Q: What is the target here? Its sequence is MGKSVLLSKIRTEIRRKEMSYYTEQTYIGWITRFIYYHNLEHPNNMGEQEVVEFLNYLVTDRDVPDFIQNQAQEAIQFLYRHVIGKPLSSLKGLIKGHTSHDYQSRSSNRKQQITPS
The starting binder, a minibinder of 81 residues, is MIEKIKSFLEDIAEDELELVRNGEATLEQAANGLLNIDFIMSDFEVKYISSEDEAKELIEFARRLKKESLERAAEILKELQ

In silico complex, binder last:
């Protein structure tokens, strides 16, 4: 029941795919935040709705840009495809983070400050 | 609920310590990994904690857990040489 077994399994699968240490820590960070966001519910008991709710929260409440939101999405999709074994269907209702408009203004500004690990 | 959160934070810390035990993380990498605890505590703690006293207790627990885990990581690395 403890999450340490889940985390170890995630790391094993990441390493089997020969992903970098940076990717490994990034995925662990996003997956633990996803679990915490949903009241420590086990991923086996969650699905597309819970994933969309978390990813939208990152945009609506934390104002993350789309590339950070995409990173979180990739981590969670990896979890479900390779660790849980129940790949996610389409994520209906996903709100995308800010895009190239922010890059055009580039000067100083409001860069997102959410760092996943 | 607070005890479940503490156990979850302990699982996160133990997962980082296992990397150290296996020779797969430097002290700096372990310290960076343990920052995940800070991120979790800063982002979501209010959602599931309804009392200011419980929030303070959890924050103090998380801070102590990080400190002790990093000290433990340093000891493990010294032993691995």
């Amino acid at each position: 029941m403890g999450k340490s077994v889940l985390l170890s399994k995630i790391r094993t699968e990441i390493r089997r795919k020969e992903m970098s240490y940076y990717t490994e820590q990034t995925y662990i960070g996003w997956i633990t935040r996803f679990i915490y966001y949903h009241n420590l519910e086990h991923p086996n008991n969650m699905g597309e709705q819970e994933v969309v709710e978390f990813l939208n929260y990152l945009v609506t409440d934390r104002d993350v840009p789309d590339f950070i939101q995409n990173q979180a999405q990739e981590a969670i999709q990896f979890l479900y495809r390779h660790v849980i074994g129940k790949p996610l269907s389409s994520l209906k209702g996903l709100i995308k983070g800010h895009t190239s408009h922010d890059y055009q203004s580039r000067s100083s500004n409001r860069k997102q400050q959410i760092t996943p690990s | 609920m607070i005890e479940k959160i503490k156990s979850f934070l302990e699982d996160i810390a133990e997962d980082e310590l296992e990397l150290v035990r296996n020779g797969e993380a430097t002290l700096e990498q372990a310290a960076n990994g343990l920052l995940n605890i800070d991120f979790i505590m800063s982002d979501f703690e209010v959602k599931y904690i309804s009392s200011e006293d419980e929030a303070k207790e959890l924050i103090e627990f998380a801070r102590r857990l990080k400190k002790e885990s990093l000290e433990r990581a340093a000891e493990i690395l010294k032993e691995l040489q």

A: It is an integrase SAM-like N-terminal domain-containing protein from Fodinibius, and the sequence may be only one domain of it. Domains of this kind typically help integrases hold DNA.

Q: Where does the binder sit, and how is binding judged?

A: The site is mostly helical. It mixes basic residues (R11, R15, R33, R62, with K3 in a loop) with aromatic and apolar ones (Y21, I28, I35, Y36, Y37, Y57, and L40 in a loop). The binder lays its first two helices against it. Structures and outcomes alike are computed: binding is estimated from predicted interfaces, and nothing has been measured.

Q: Start with F39→A/E52→P. F39, on the binder's helix 2, packs against the target's R33; E52, on helix 3, has no steady target contact. Quick question: does this double substitution make the binder bind the target better?

A: Yes, predicted binding goes up, and the mutant becomes the running best. A39 only grazes R33, and P52 still touches nothing on the target. A phenyl ring on a charged arginine is probably a modest match, so little may be lost by trimming it. The two changes come together, so neither earns the credit alone.

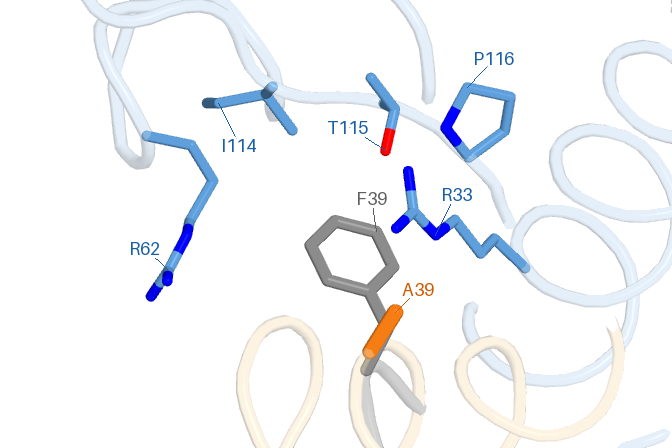
F39→A in close-up, with the old side chain gray, the new one orange and target residues, including R33 and R62, blue. Throughout, dashed lines are the polar contacts of just the one model drawn; the text follows the consensus of the predictions, so the two can differ.

Q: Next, E16→F/N36→D. On helix 1, E16 forms a salt bridge with the target's R11 and a hydrogen bond to Q25. On helix 2, N36 hydrogen-bonds to T32. Tell me plainly whether this helps or harms the predicted binding.

A: Harms, and by a large margin; the running best stays. The mutant's complex isn't modelled with confidence, so its new contacts can't be read. Phenylalanine has no charge to offer R11, which is a likely part of the problem, though N36→D may contribute too.

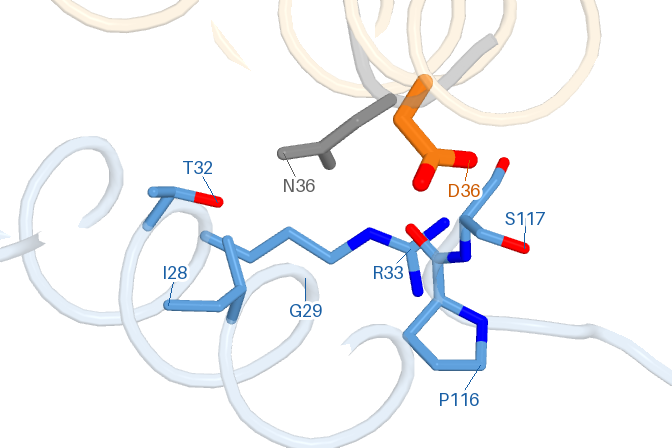
N36→D laid onto the earlier design's pose, near the target's T32, R33 and G29.

Q: Now G33→T/Y48→F. G33, on helix 2, just brushes the target's Q25. Y48, in the loop after that helix, packs on Y37 and its side chain hydrogen-bonds to the Y37 backbone. Does the pair disrupt the predicted association?

A: Yes, association is predicted to be strongly disrupted, and the mutant is set aside. Again the model gives no reliable placement. Phenylalanine keeps the ring but lacks the hydroxyl, so it can't replace tyrosine's hydrogen bond. Whether that or the added bulk at 33 matters more is unresolved.

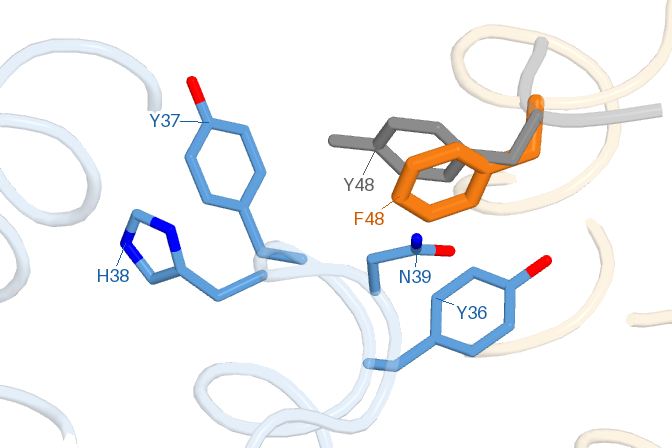
Y48→F laid onto the earlier design's pose, near the target's Y37 and N39.

Q: My supervisor wants L19→D/A25→S checked. L19, on helix 1, packs on the target's R11; A25, in the loop between helices 1 and 2, lightly touches Y21. Is this mutant predicted to be a better binder than the running best?

A: No, it is predicted to be a much poorer binder, so the running best holds. D19 does gain salt bridges with the target's R11 and R15, but it also sits close to the target's E24, another negative charge. S25 has no steady contact, and the binder's Y48 no longer packs on Y37. Repulsion from E24 may offset the new salt bridges, but the paired change leaves this open.

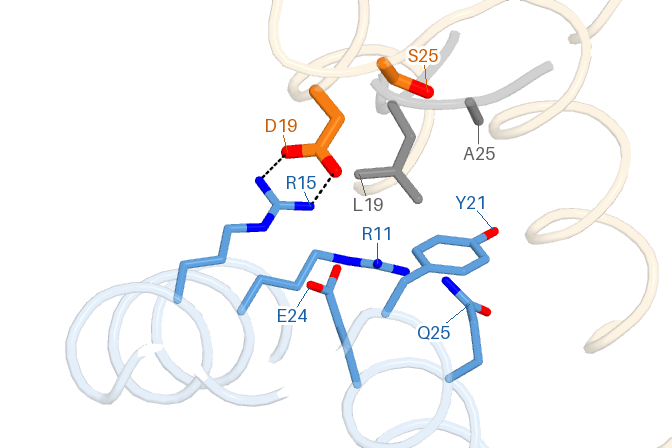
L19→D/A25→S, with the target's R11, R15, Y21 and E24 among the residues drawn.

Q: Then D15→E/D43→T. D15, on helix 1, packs on the target's L7 and R11 and forms a salt bridge with R11. D43, late in helix 2, packs on R62, pairs with its charge and makes a backbone hydrogen bond to it. Is predicted binding gained or reduced?

A: Reduced, heavily; neither substitution is kept. The predicted pose is too uncertain to show what E15 and T43 do. Threonine is neutral, so the charge pairing with R62 can't survive, a plausible cause. The part played by D15→E can't be separated.

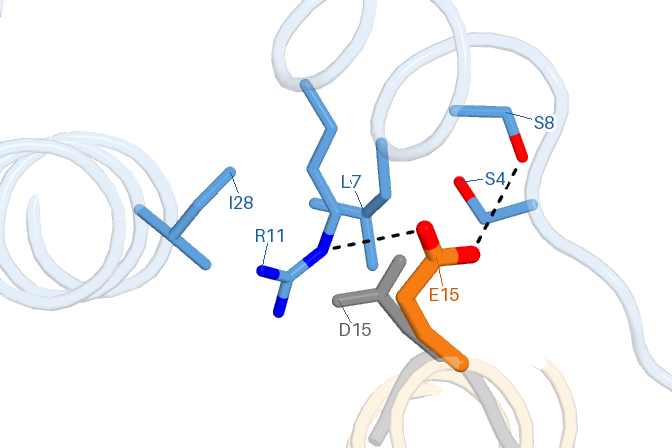
D15→E, with the target's L7, S8 and R11 among the residues drawn.

Q: What about N32→Y/G33→V, neighbors on helix 2? N32 has no steady target contact, and G33 only brushes the target's Q25. Does the binder bind better with them, by prediction?

A: No, much worse, and the running best is unchanged. The complex can't be placed confidently. Both side chains are much larger than those they replace, so crowding near the target is a reasonable guess, but the model doesn't show which one is at fault.

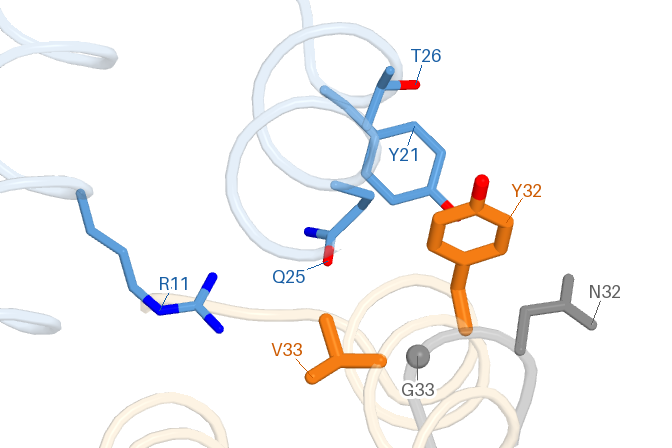
N32→Y/G33→V, near the target's R11, Y21, Q25 and T26.

Q: A single substitution now: N36→H, where N36 hydrogen-bonds to the target's T32. Quick question: does it improve predicted binding?

A: No, predicted binding stays about the same, so N36 remains in the running best. H36 gives up T32, hydrogen-bonds to the backbone of the target's Q25 and packs on Q25, I28 and G29. Histidine is polar as well as aromatic, so one set of modest contacts seems to replace another.

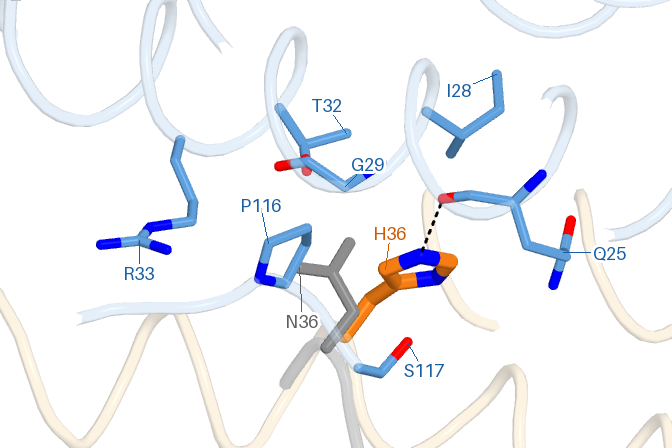
N36→H, with the target's Q25, I28, G29 and T32 among the residues drawn.

Q: D15→E returns, this time with D43→E. D15 still pairs with the target's R11, and D43 with R62. Tell me plainly: help or harm?

A: Harm, and a large one in the prediction; both aspartates stay. No trustworthy pose emerges. Charge is conserved at both positions, so losing it can't be the explanation. The longer glutamate side chain may fit less well at one site or both.

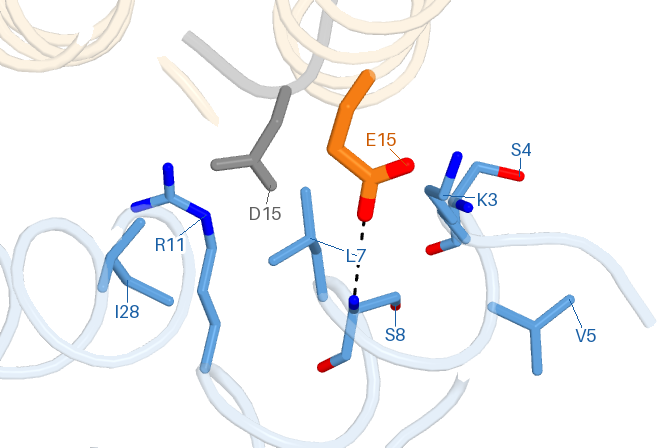
D15→E, with the target's K3, L7, S8 and R11 among the residues drawn.

Q: Consider E24→P/F44→H. The binder's E24, in the loop after helix 1, forms a salt bridge with the target's R15. F44, on helix 2, packs on R33, Y36 and Y57. Does this disrupt the predicted association?

A: Yes, severely, according to the prediction, and the mutant is dropped. The interface isn't resolved well enough to read P24 or H44. Proline can't pair with R15, and histidine is a more polar ring than phenylalanine. Either loss could matter, and this mutant doesn't separate them.

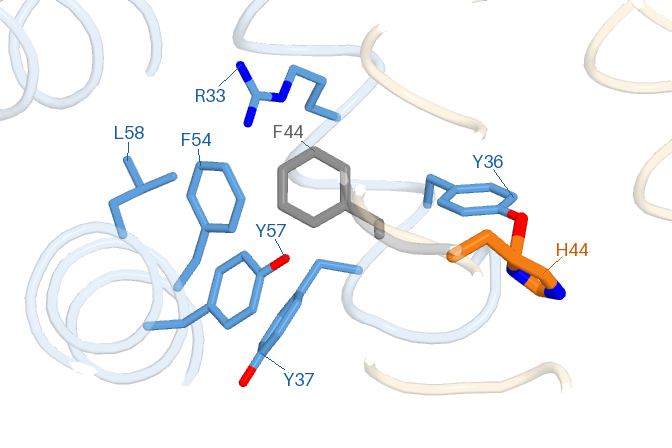
F44→H, near the target's R33, Y36, Y37 and Y57.

Q: My supervisor also asks about D15→E/Q29→E. D15 packs on the target's L7 and R11 and pairs with R11; Q29, on helix 2, packs on Y21. Is this mutant predicted to beat the running best?

A: No, it is predicted to be a far poorer binder, and the running best stands. Yet this time the contacts are readable, and they look good locally. E15 keeps L7, R11 and the salt bridge and adds a hydrogen bond to S8, while E29 still packs on Y21 and gains a backbone hydrogen bond to it. Elsewhere, N36 loses T32 and D43 loses its backbone hydrogen bond to R62. Those losses hardly seem enough to explain so large a drop.

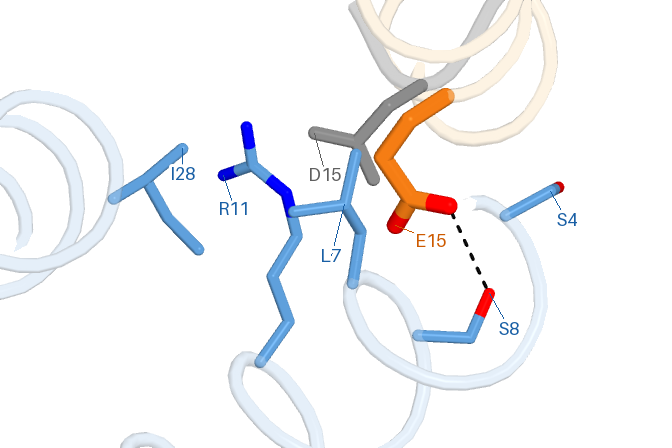
D15→E, with the target's S4, L7, S8 and R11 among the residues drawn.

Q: Take I40→V alone. I40, on helix 2, packs on the target's Y36. Is predicted binding gained or reduced?

A: Reduced, by a lot, so isoleucine stays. Oddly, V40 packs on T32 and R33 as well as Y36. Nearby, S42 picks up a backbone hydrogen bond to R62 as D43 loses its own. The contacts don't explain the result; all that is certain is that valine is smaller by one carbon.

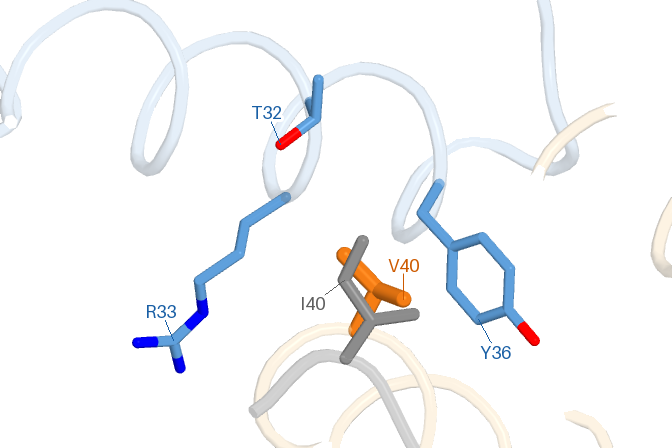
I40→V, near the target's T32, R33 and Y36.

Q: Now L19→R/D43→E. L19 packs on the target's R11, and D43 contacts and pairs with R62. Does the binder bind better with these, by prediction?

A: No, far worse, and neither is carried forward. The pose is again too doubtful to read. R19 would bring a positive charge toward the target's R11 and R15, so repulsion is a likely contributor, though D43→E changes at the same time.

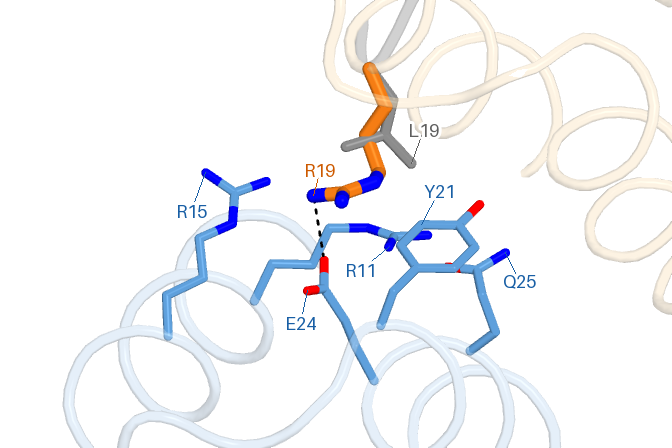
L19→R, with the target's R11, R15 and E24 among the residues drawn.

Q: F8→H/Q29→L next. F8, on helix 1, packs on the target's K3, T32, I35, Y36 and L40; Q29 packs on Y21. Quick question: does predicted binding improve?

A: No, it gets much worse, and the running best keeps both residues. The model doesn't settle on a dependable complex. Histidine is more polar than phenylalanine and so probably suits the largely apolar surroundings of F8 less well. Q29→L may also play a part.

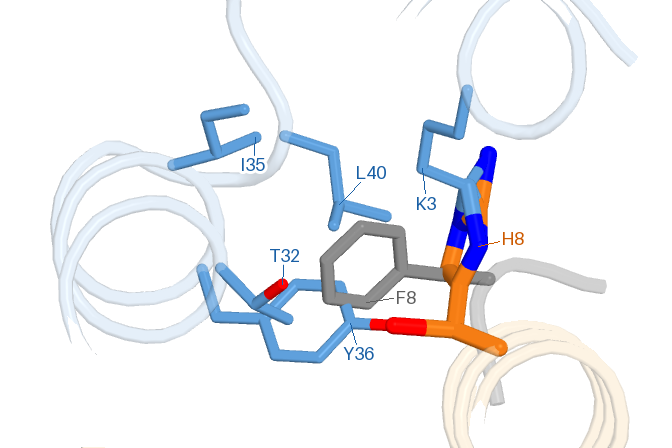
F8→H, near the target's K3, T32, I35, Y36 and L40.

Q: Back to position 39 with A39→L by itself. A39 only grazes the target's R33. Tell me plainly whether it helps or harms.

A: It harms predicted binding, though less drastically than many of the others, and alanine stays. L39 has no steady target contact. A larger apolar side chain seems to find no useful partner beside R33.

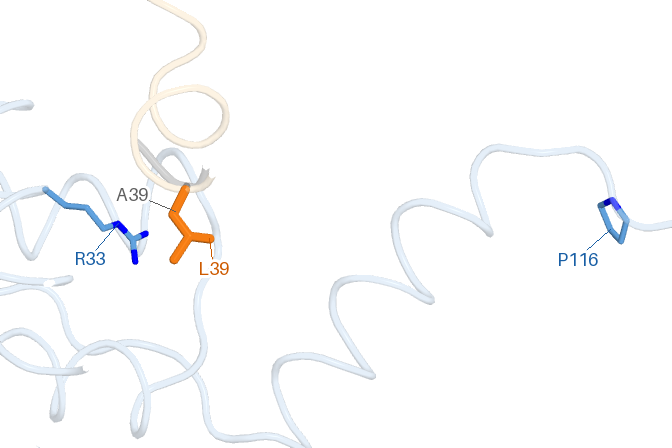
A39→L, near the target's R33 and P116.

Q: And Y48→H alone? Y48 packs on the target's Y37 and hydrogen-bonds to its backbone. Does the change disrupt the predicted association?

A: No, association is predicted to be promoted, and the mutant becomes the running best. H48 shifts to the target's N39, packing on it and hydrogen-bonding to it, while V46 now packs on Y37. In exchange, D43 loses its backbone hydrogen bond to R62, and F44 its packing on Y57. A polar ring probably suits the polar N39.

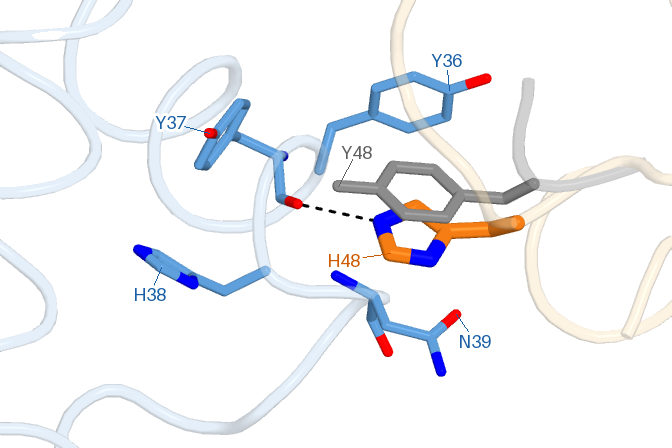
Y48→H, near the target's Y36, Y37, H38 and N39.

Q: My supervisor's next query is N22→E/I49→K. N22, at the end of helix 1, and I49, in the loop before helix 3, both lack steady target contacts. Is this mutant predicted to be the better binder?

A: Yes, by a large margin, and it becomes the running best. E22 forms a salt bridge with the target's R15, while K49 still touches nothing there. E18 also pairs with K3, S42 hydrogen-bonds to R62 and F44 packs on Y36, whereas F8 and D11 let go of K3. The new negative charge facing R15 is the likeliest reason, but the contribution of I49→K isn't isolated.

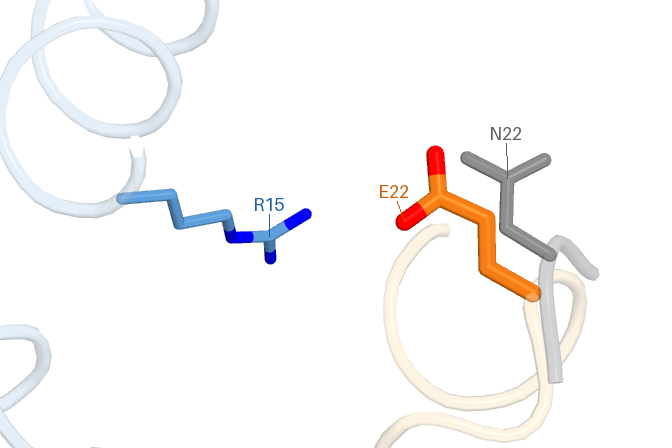
N22→E, near the target's R15.

Q: Next, F8→R/L19→M. F8 now packs on the target's T32, I35, Y36 and L40, and L19 on R11. Is predicted binding gained or reduced?

A: Reduced, very strongly, so both residues stay. No pose is reliable enough to show the new contacts. A charged arginine is probably a poor substitute among I35, Y36 and L40. L19→M is the milder change, but its effect can't be ruled out.

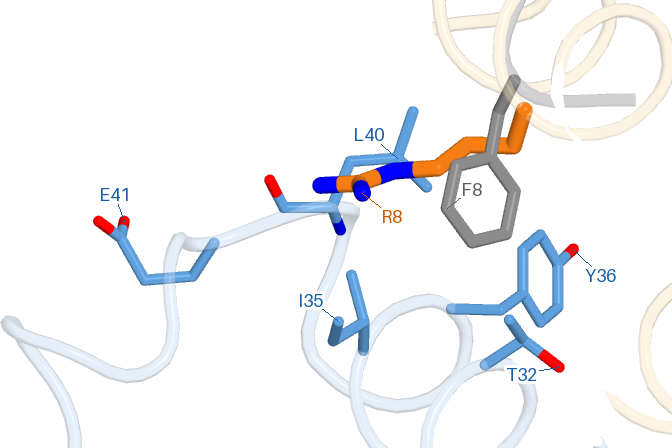
F8→R laid onto the earlier design's pose, near the target's T32, I35, Y36 and L40.

Q: And F8→S on its own, with the same four contacts at stake? Does the binder bind better, by prediction?

A: No, far worse, and F8 stays. S8 makes side-chain and backbone hydrogen bonds to the target's Y36 and still packs on Y36 and L40, but T32 and I35 are lost. I12 gains Y36 and A39 gains R33, while I5 loses Y36, E22 loses R15 and I40 loses T32. Serine is small and polar, so the hydrogen bonds probably don't repay the lost apolar packing.

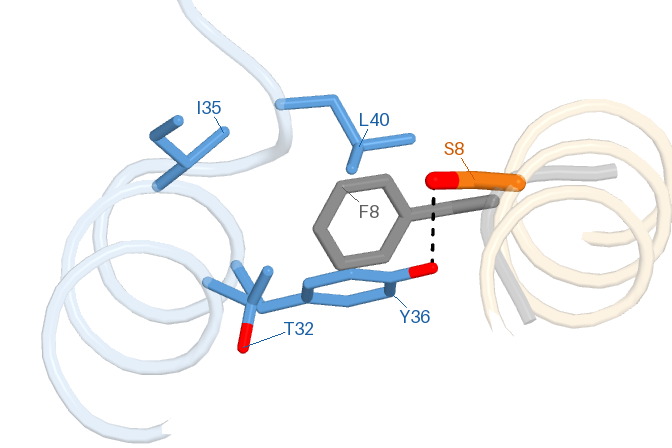
F8→S, near the target's T32, I35, Y36 and L40.

Q: Which design is the overall best?

A: The one carrying F39→A, E52→P, Y48→H, N22→E and I49→K, predicted to bind far better than the start. Its sequence is MIEKIKSFLEDIAEDELELVREGEATLEQAANGLLNIDAIMSDFEVKHKSSPDEAKELIEFARRLKKESLERAAEILKELQ

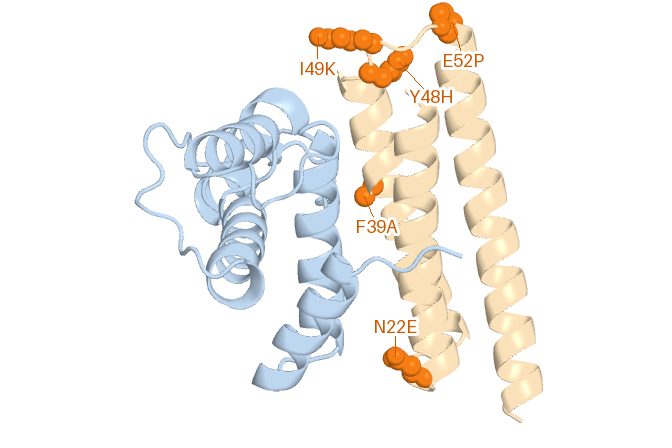
The whole final complex, with the target pale blue, the binder pale orange and the side chains that differ from the start shown as orange spheres.

Q: So what does this target want from a binder?

A: The predictions favor an apolar core ringed by negative charge. F8 is the clearest anchor: serine alone there costs a great deal, and histidine and arginine fail in company. It needs a large apolar aromatic to meet T32, I35, Y36 and L40. I40 supports it against Y36, and even valine is disfavored there, for reasons the contacts don't show.

Around that core, acids answer the target's basic residues: D15 and E16 face R11, E18 faces K3, E22 faces R15 and D43 faces R62. Charge alone isn't enough, though. Glutamate for D15 or D43 appears only in losing pairs, so keeping aspartate is the safer reading, not a proven rule. L19, against R11, is best left apolar: aspartate, arginine and methionine all lose there, but always alongside another change.

At 39, alanine is favored over leucine, and probably over phenylalanine. Position 48 favors histidine over tyrosine, although H48 has no listed contact in the final model. Position 36 tolerates asparagine or histidine. Bulk at G33 is best avoided, with the caution that it was never tested alone. The broader lesson is that a new hydrogen bond or salt bridge doesn't guarantee better predicted binding, especially if it costs apolar packing or brings like charges together.